# Tuning a minibinder against a MaoC-like protein

The target is a bacterial MaoC-like domain-containing protein.

Target sequence: MPESISVGTHVQSAPLMMTRERMRWYCDALETAARQDGQFVIAEPTIHTDDAYAKAQGLPGIIADGMLSTNYISSLLYRHFGVGYLSSGELVTKFIRPVYEDDVVQAHAQVTAVDDEVIALEVWVDTADGQKVTVGTAKAPRTAARGEEAA

Starting binder sequence: QPHSATIRFGPDGLSVKTGDPRFDKIADDLREQIKAAKGDPKKQLKLKKQLYNLVYDDPEDVEDIFN

All structures here are computed, and each outcome reflects a predicted interface score rather than a measured affinity.

## 1. What does L30N/L54F do to the starting binder?

Prediction: The candidate underperforms badly in silico and is dropped. In the binder's first helix, Asn30 loses leucine's contact with target Ala33. In the second, Phe54 spreads across target Tyr26, Ala29, Leu30 and Ala33, but the backbone hydrogen bonds from Leu54 to target Tyr26 and Asn71 disappear. The bulky ring may hold the backbone away, though either mutation could be responsible.

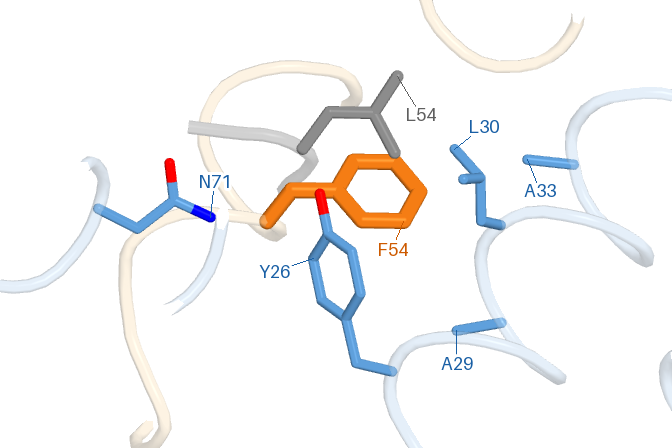
L54F beside target Tyr26, Leu30 and Asn71, with the old side chain gray, the new one orange and target residues blue. Only one of the repeated predictions is pictured each time, with dashes for its possible hydrogen bonds; only those that persist from model to model count as bonds in the text.

## 2. How does R8L/Q33E fare?

Prediction: The modelled interaction is about as strong as before, so the starting design stays. On the binder's strand, Leu8 still lies against target Glu90 but cannot form arginine's salt bridge, which appears dispensable here. Binder Glu33 meets target Gln36 much as glutamine does.

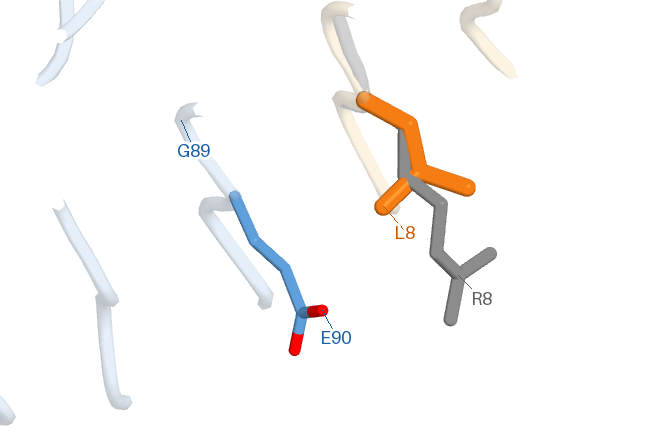
R8L next to target Gly89 and Glu90.

## 3. What comes of A5G/P59I?

Prediction: The pair is predicted to impair binding severely and is discarded. In the starting binder, Ala5 pairs its backbone with target Thr93 and touches Phe95, while Pro59 in the third helix rests against target Trp25. The candidate cannot be placed reliably on the target, so there are no new contacts to show which mutation matters.

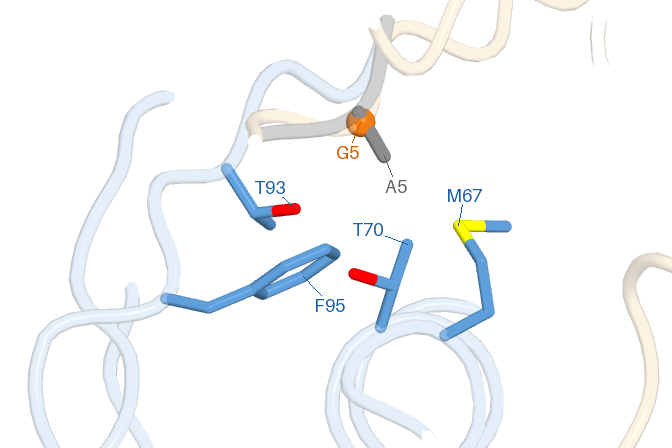
A5G with target Met67, Thr70, Thr93 and Phe95.

## 4. What is the effect of D29P/D61N?

Prediction: The candidate is far inferior by the score, and neither mutation is kept. No trustworthy binding arrangement emerges. Binder Asp61 normally hydrogen-bonds to target Ser75 and forms a salt bridge with Arg79, which neutral asparagine cannot reproduce. Binder Asp29 has no lasting target contact, but proline there could disrupt the first helix.

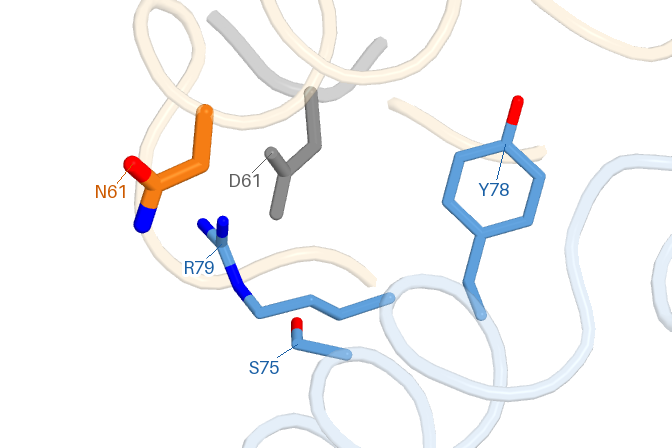
D61N near target Ser75, Tyr78 and Arg79.

## 5. Does D58E/D64N make a difference?

Prediction: Predicted affinity is essentially unchanged, and the starting design remains. Lengthening the acid at binder loop position 58 switches its salt bridge from target Arg79 to target Arg22, possibly an even trade. In the third helix, binder Asn64 only grazes target Tyr78, to which aspartate makes a hydrogen bond.

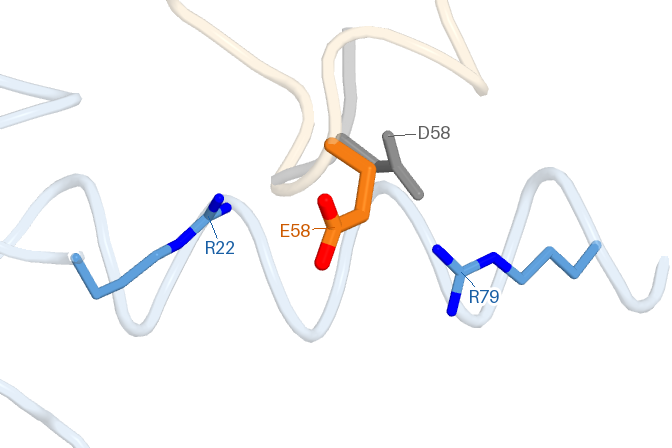
D58E with target Arg22 and Arg79.

## 6. How does L30N/L54R compare?

Prediction: The modelled interaction gets much weaker, so the pair is rejected. The binder shifts, and neither new residue holds a stable contact. Binder Leu54's hydrophobic contact with target Leu30 is gone, along with its backbone bonds. A long, charged side chain probably suits this spot poorly, although L30N, shared with candidate 1, could contribute to both results.

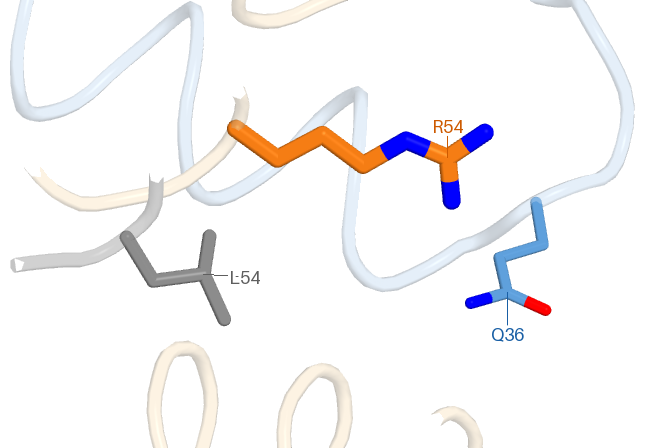
L54R and target Gln36, with the old binder overlaid on the new pose.

## 7. What happens with Q33R/N53L?

Prediction: This candidate outperforms the start in silico and becomes the best design so far. Where glutamine leans on target Gln36, binder Arg33 donates hydrogen bonds to the backbone of target Ala33 and Arg35. In the second helix, binder Asn53 hardly reaches target Tyr26 and Asn71, whereas Leu53 settles against target Trp25, whose broad ring suits a hydrophobic partner. Either mutation could supply the gain, and both carry forward.

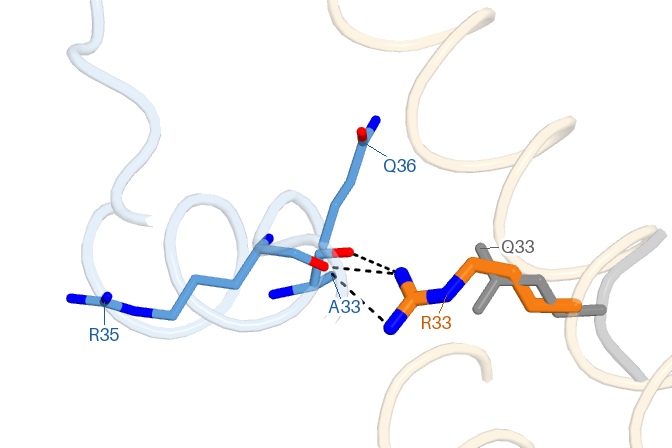
Q33R beside target Ala33, Arg35 and Gln36.

## 8. Where does T6I/D64K land?

Prediction: It is about level with the best design so far by the score, and is not adopted. On the binder's strand, Ile6 touches target Val92 just as the similarly branched threonine does. Binder position 64 only brushes target Tyr78 before and after, which may be why reversing its charge matters little.

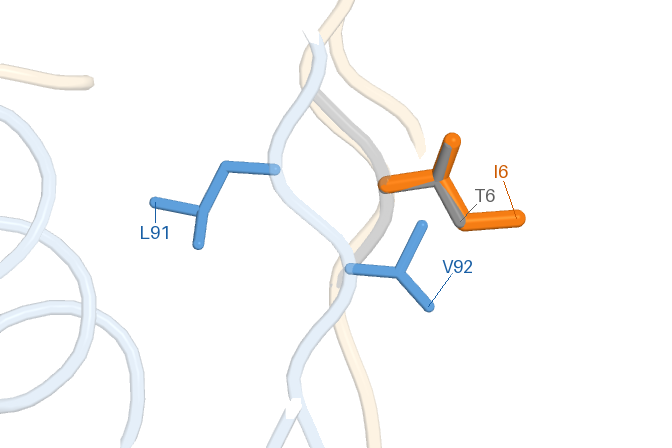
T6I alongside target Leu91 and Val92.

## 9. What does R22G/R33Y change?

Prediction: Predicted binding holds steady, and the pair is left behind. Binder position 22 has no consistent target contact in either form. Binder Tyr33 exchanges arginine's hydrogen bonds for contact with target Gln36, suggesting that those bonds are not essential.

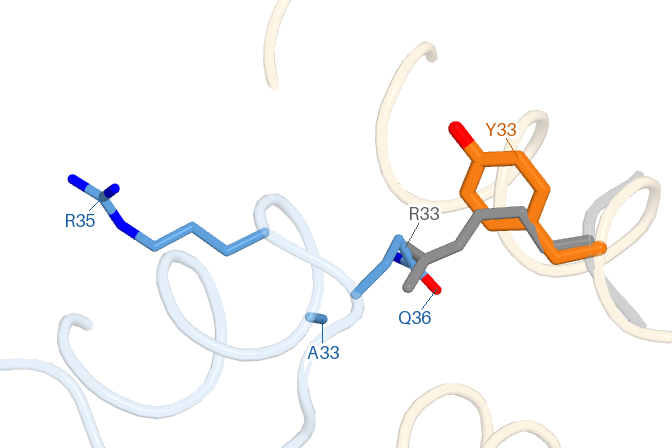
R33Y with target Ala33, Arg35 and Gln36.

## 10. How does T6I/Y56F perform?

Prediction: Predicted affinity is much higher, and both mutations enter the best design so far. Binder Ile6 keeps the contact with target Val92. In the loop after the second helix, binder Phe56 retains tyrosine's contacts with target Ser74, Ser75 and Tyr78 and adds Tyr85 and Leu86.

Removing the hydroxyl plausibly lets the ring sit more snugly in this largely hydrophobic patch without burying a polar group. Since T6I makes little difference alongside D64K in candidate 8, Y56F is the likelier cause, though it is not tested alone.

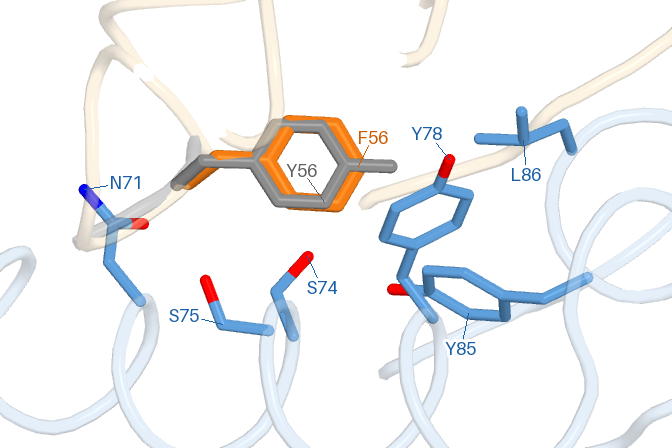
Y56F among target Ser74, Ser75, Tyr78, Tyr85 and Leu86.

## 11. What follows from I26K/D57Q?

Prediction: The candidate roughly ties in silico and is not kept. Binder Gln57 gives up aspartate's salt bridge with target Arg79, but keeps backbone bonds to target Arg22 and Ser75 and adds one to Asn71, perhaps compensating. In the first helix, binder Lys26 still touches target Leu30 and Ala34, presumably through its hydrocarbon stem.

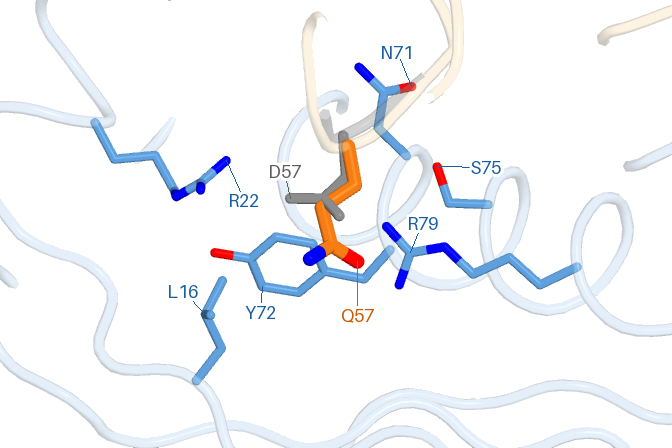
D57Q amid target Arg22, Asn71, Tyr72, Ser75 and Arg79.

## 12. What is the result of L54N/D58E?

Prediction: Predicted affinity is far lower, and both mutations are dropped. Binder Asn54 keeps the backbone bond to target Asn71 but loses the bond to Tyr26 and the contact with target Leu30. Binder Glu58 makes the same salt bridge switch that is tolerated in candidate 5, so suspicion falls on placing a polar amide where leucine meets a hydrophobic surface.

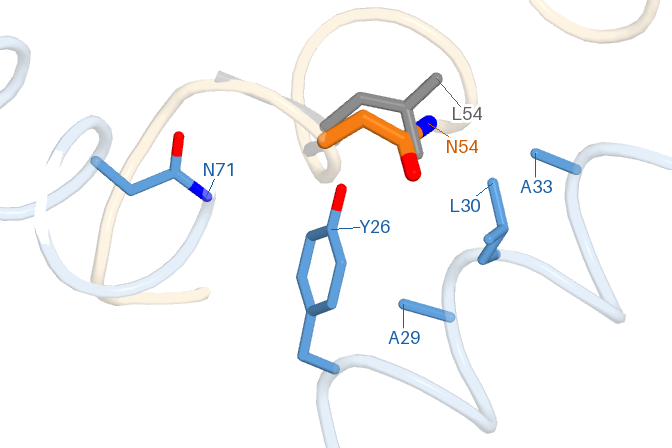
L54N near target Tyr26, Leu30 and Asn71.

## 13. How does the binder respond to I7R/F9I?

Prediction: The modelled interaction weakens sharply, so the best design so far stands. Binder Ile7 normally lies against target Leu91 and pairs with its backbone; Arg7 instead forms a salt bridge with target Glu90, which binder Arg8 loses. Binder Ile9 keeps neither phenylalanine's contacts with target Tyr85 and Leu86 nor its backbone bond to Gly89. Together, the mutations appear to unzip this end of the strand.

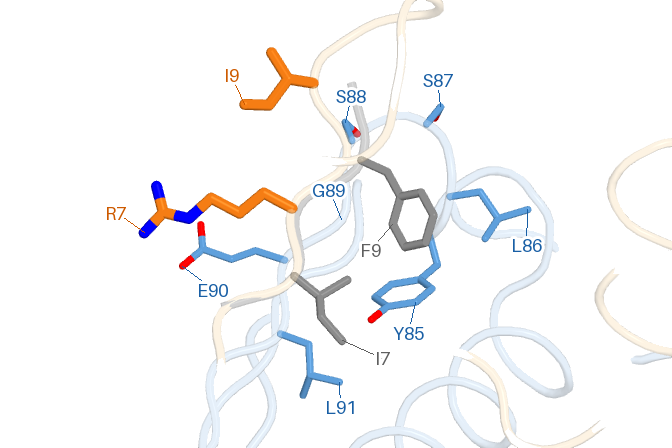
I7R/F9I with target Tyr85, Leu86, Gly89, Glu90 and Leu91.

## 14. What does I26S/V55Y bring?

Prediction: It underperforms by a wide margin in silico and is set aside. Small, polar Ser26 on the binder scarcely reaches the patch of target Leu30, Ala33 and Ala34 that isoleucine covers. At the end of the second helix, binder Tyr55 keeps its backbone bond to target Ser74 and reaches Met67, while binder Thr18 loses that residue and Pro59 loses target Trp25. Lost hydrophobic cover and crowding are both plausible causes.

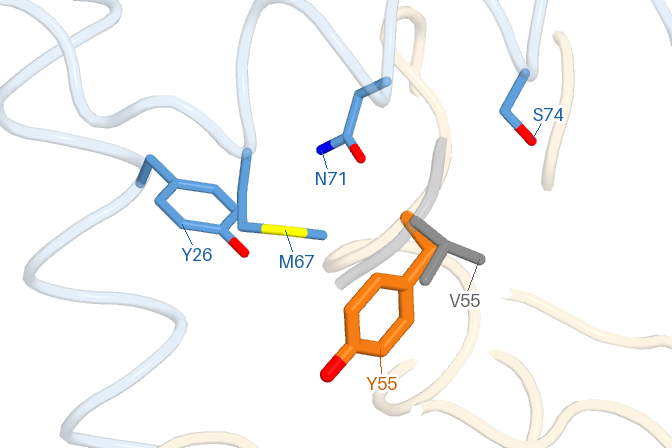
V55Y beside target Tyr26, Met67, Asn71 and Ser74.

## 15. How does F9Q/I65F turn out?

Prediction: The pair is predicted to impair binding greatly and is not retained. Binder Gln9 keeps the backbone pairing with target Gly89 and hydrogen-bonds to the Leu86 backbone, but both it and binder Phe56 lose target Tyr85. In the third helix, binder Phe65 adds target Val83 to its contacts with Tyr78 and Leu86. These additions may not make up for disturbing the aromatic cluster around target Tyr85.

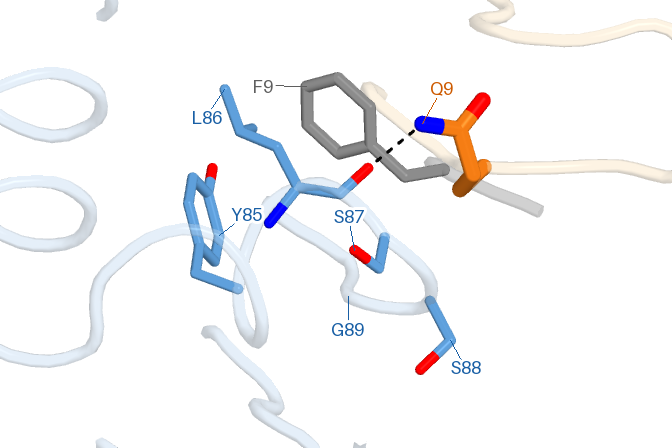
F9Q along target residues Tyr85 through Gly89.

## 16. What about V55L/I65T?

Prediction: By the score it is greatly inferior, and it goes no further. Binder Leu55 loses valine's backbone bond to target Ser74 and only skims the surface. Binder Thr65 retains target Leu86 but lets go of Tyr78. The longer leucine may unseat the backbone, while threonine offers less hydrophobic surface than isoleucine; their effects cannot be separated here.

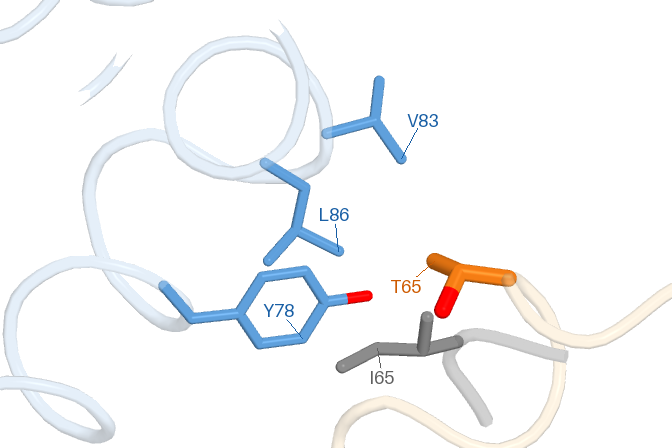
I65T with target Tyr78, Val83 and Leu86.

## 17. Does R33K/D64E alter the interaction?

Prediction: Computed binding stays about the same, so nothing is carried forward. Binder Lys33 lacks arginine's bond to the backbone of target Ala33 and makes only glancing contact with Gln36, again suggesting a tolerant position. Binder Glu64 preserves the acid's hydrogen bond to target Tyr78.

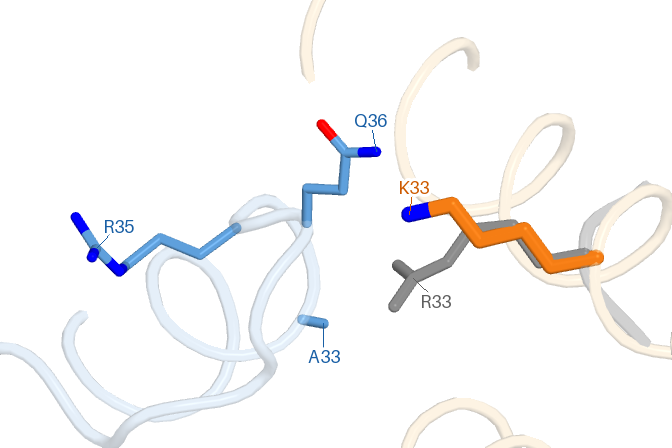
R33K near target Ala33, Arg35 and Gln36.

## 18. How does A5G/I26M fare?

Prediction: It performs comparably in silico, leaving the best design so far in place. Binder Gly5 loses target Phe95 but maintains backbone pairing with Thr93. Binder Met26 stays hydrophobic, touching target Ala33, Ala34 and Phe40. Tolerance of glycine here points toward P59I as the trouble in candidate 3, although the surrounding sequence differs.

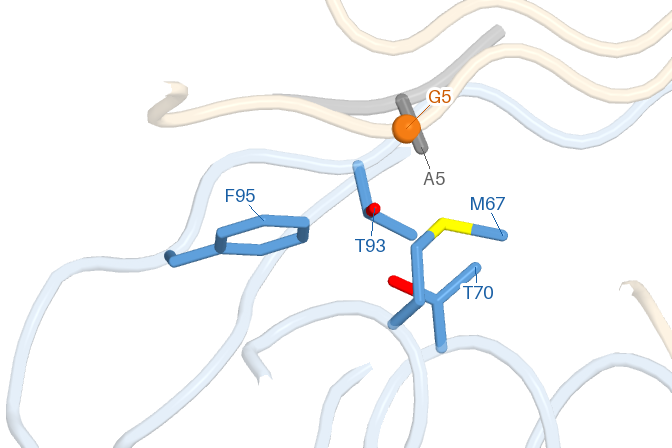
A5G beside target Met67, Thr70, Thr93 and Phe95.

## 19. What is the effect of R8K/R33A?

Prediction: Expected affinity is much the same, and the mutations are not adopted. Binder Lys8 touches target Glu90 without the salt bridge. Binder Ala33 loses arginine's hydrogen bond and hardly reaches target Gln36, which binder Leu30 and Leu47 now contact. Neither arginine appears necessary.

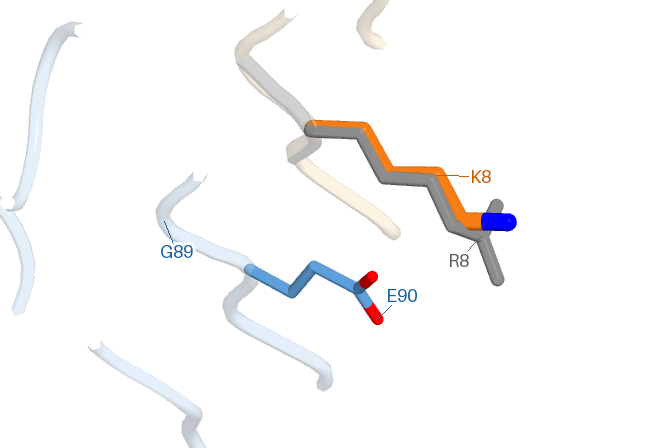
R8K alongside target Gly89 and Glu90.

## The final design and what this target wants

The overall best is candidate 10, which carries T6I/Q33R/N53L/Y56F. Its interface is confidently modelled, and its predicted binding is far stronger than that of the start.

Final binder sequence: QPHSAIIRFGPDGLSVKTGDPRFDKIADDLRERIKAAKGDPKKQLKLKKQLYLLVFDDPEDVEDIFN

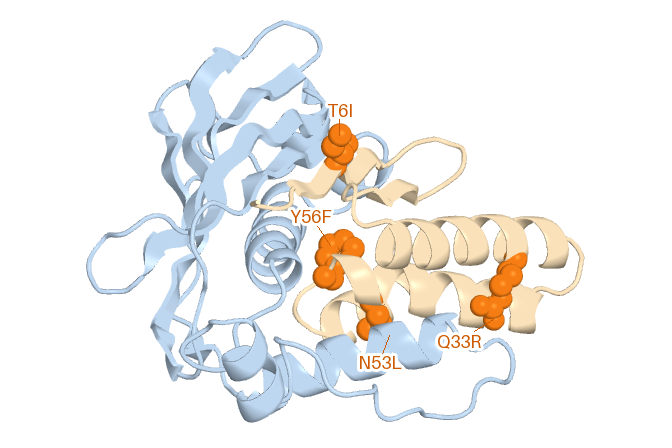
The whole final complex, with the target pale blue, the binder pale orange and side chains that differ from the start as orange spheres.

The predictions favor a binder whose backbone at positions 3, 5, 7 and 9 pairs with target Phe95, Thr93, Leu91 and Gly89, with hydrophobic Ile7 and aromatic Phe9 securing one end. Nearby, they favor binder Phe56 and Ile65 joining Phe9 over the patch formed by target Tyr78, Tyr85 and Leu86.

Against the target's helices, they favor moderately sized hydrophobic side chains: binder Leu53 and Pro59 on target Trp25, and isoleucine or methionine at binder position 26, where lysine is also tolerated. Binder Leu54 and Val55 seem to fit while keeping their backbones within hydrogen-bonding reach. Binder Asp61, facing target Arg79, looks worth preserving, whereas positions 8, 33, 57, 58 and 64 accept the substitutions tried.

Because the mutations come in pairs, these individual preferences are inferences. Overall, the predictions argue against putting polar or charged residues at binder positions 7, 9 and 54, adding bulk at 54 or 55, and giving up backbone hydrogen bonds in the strand or second helix for extra side-chain contacts.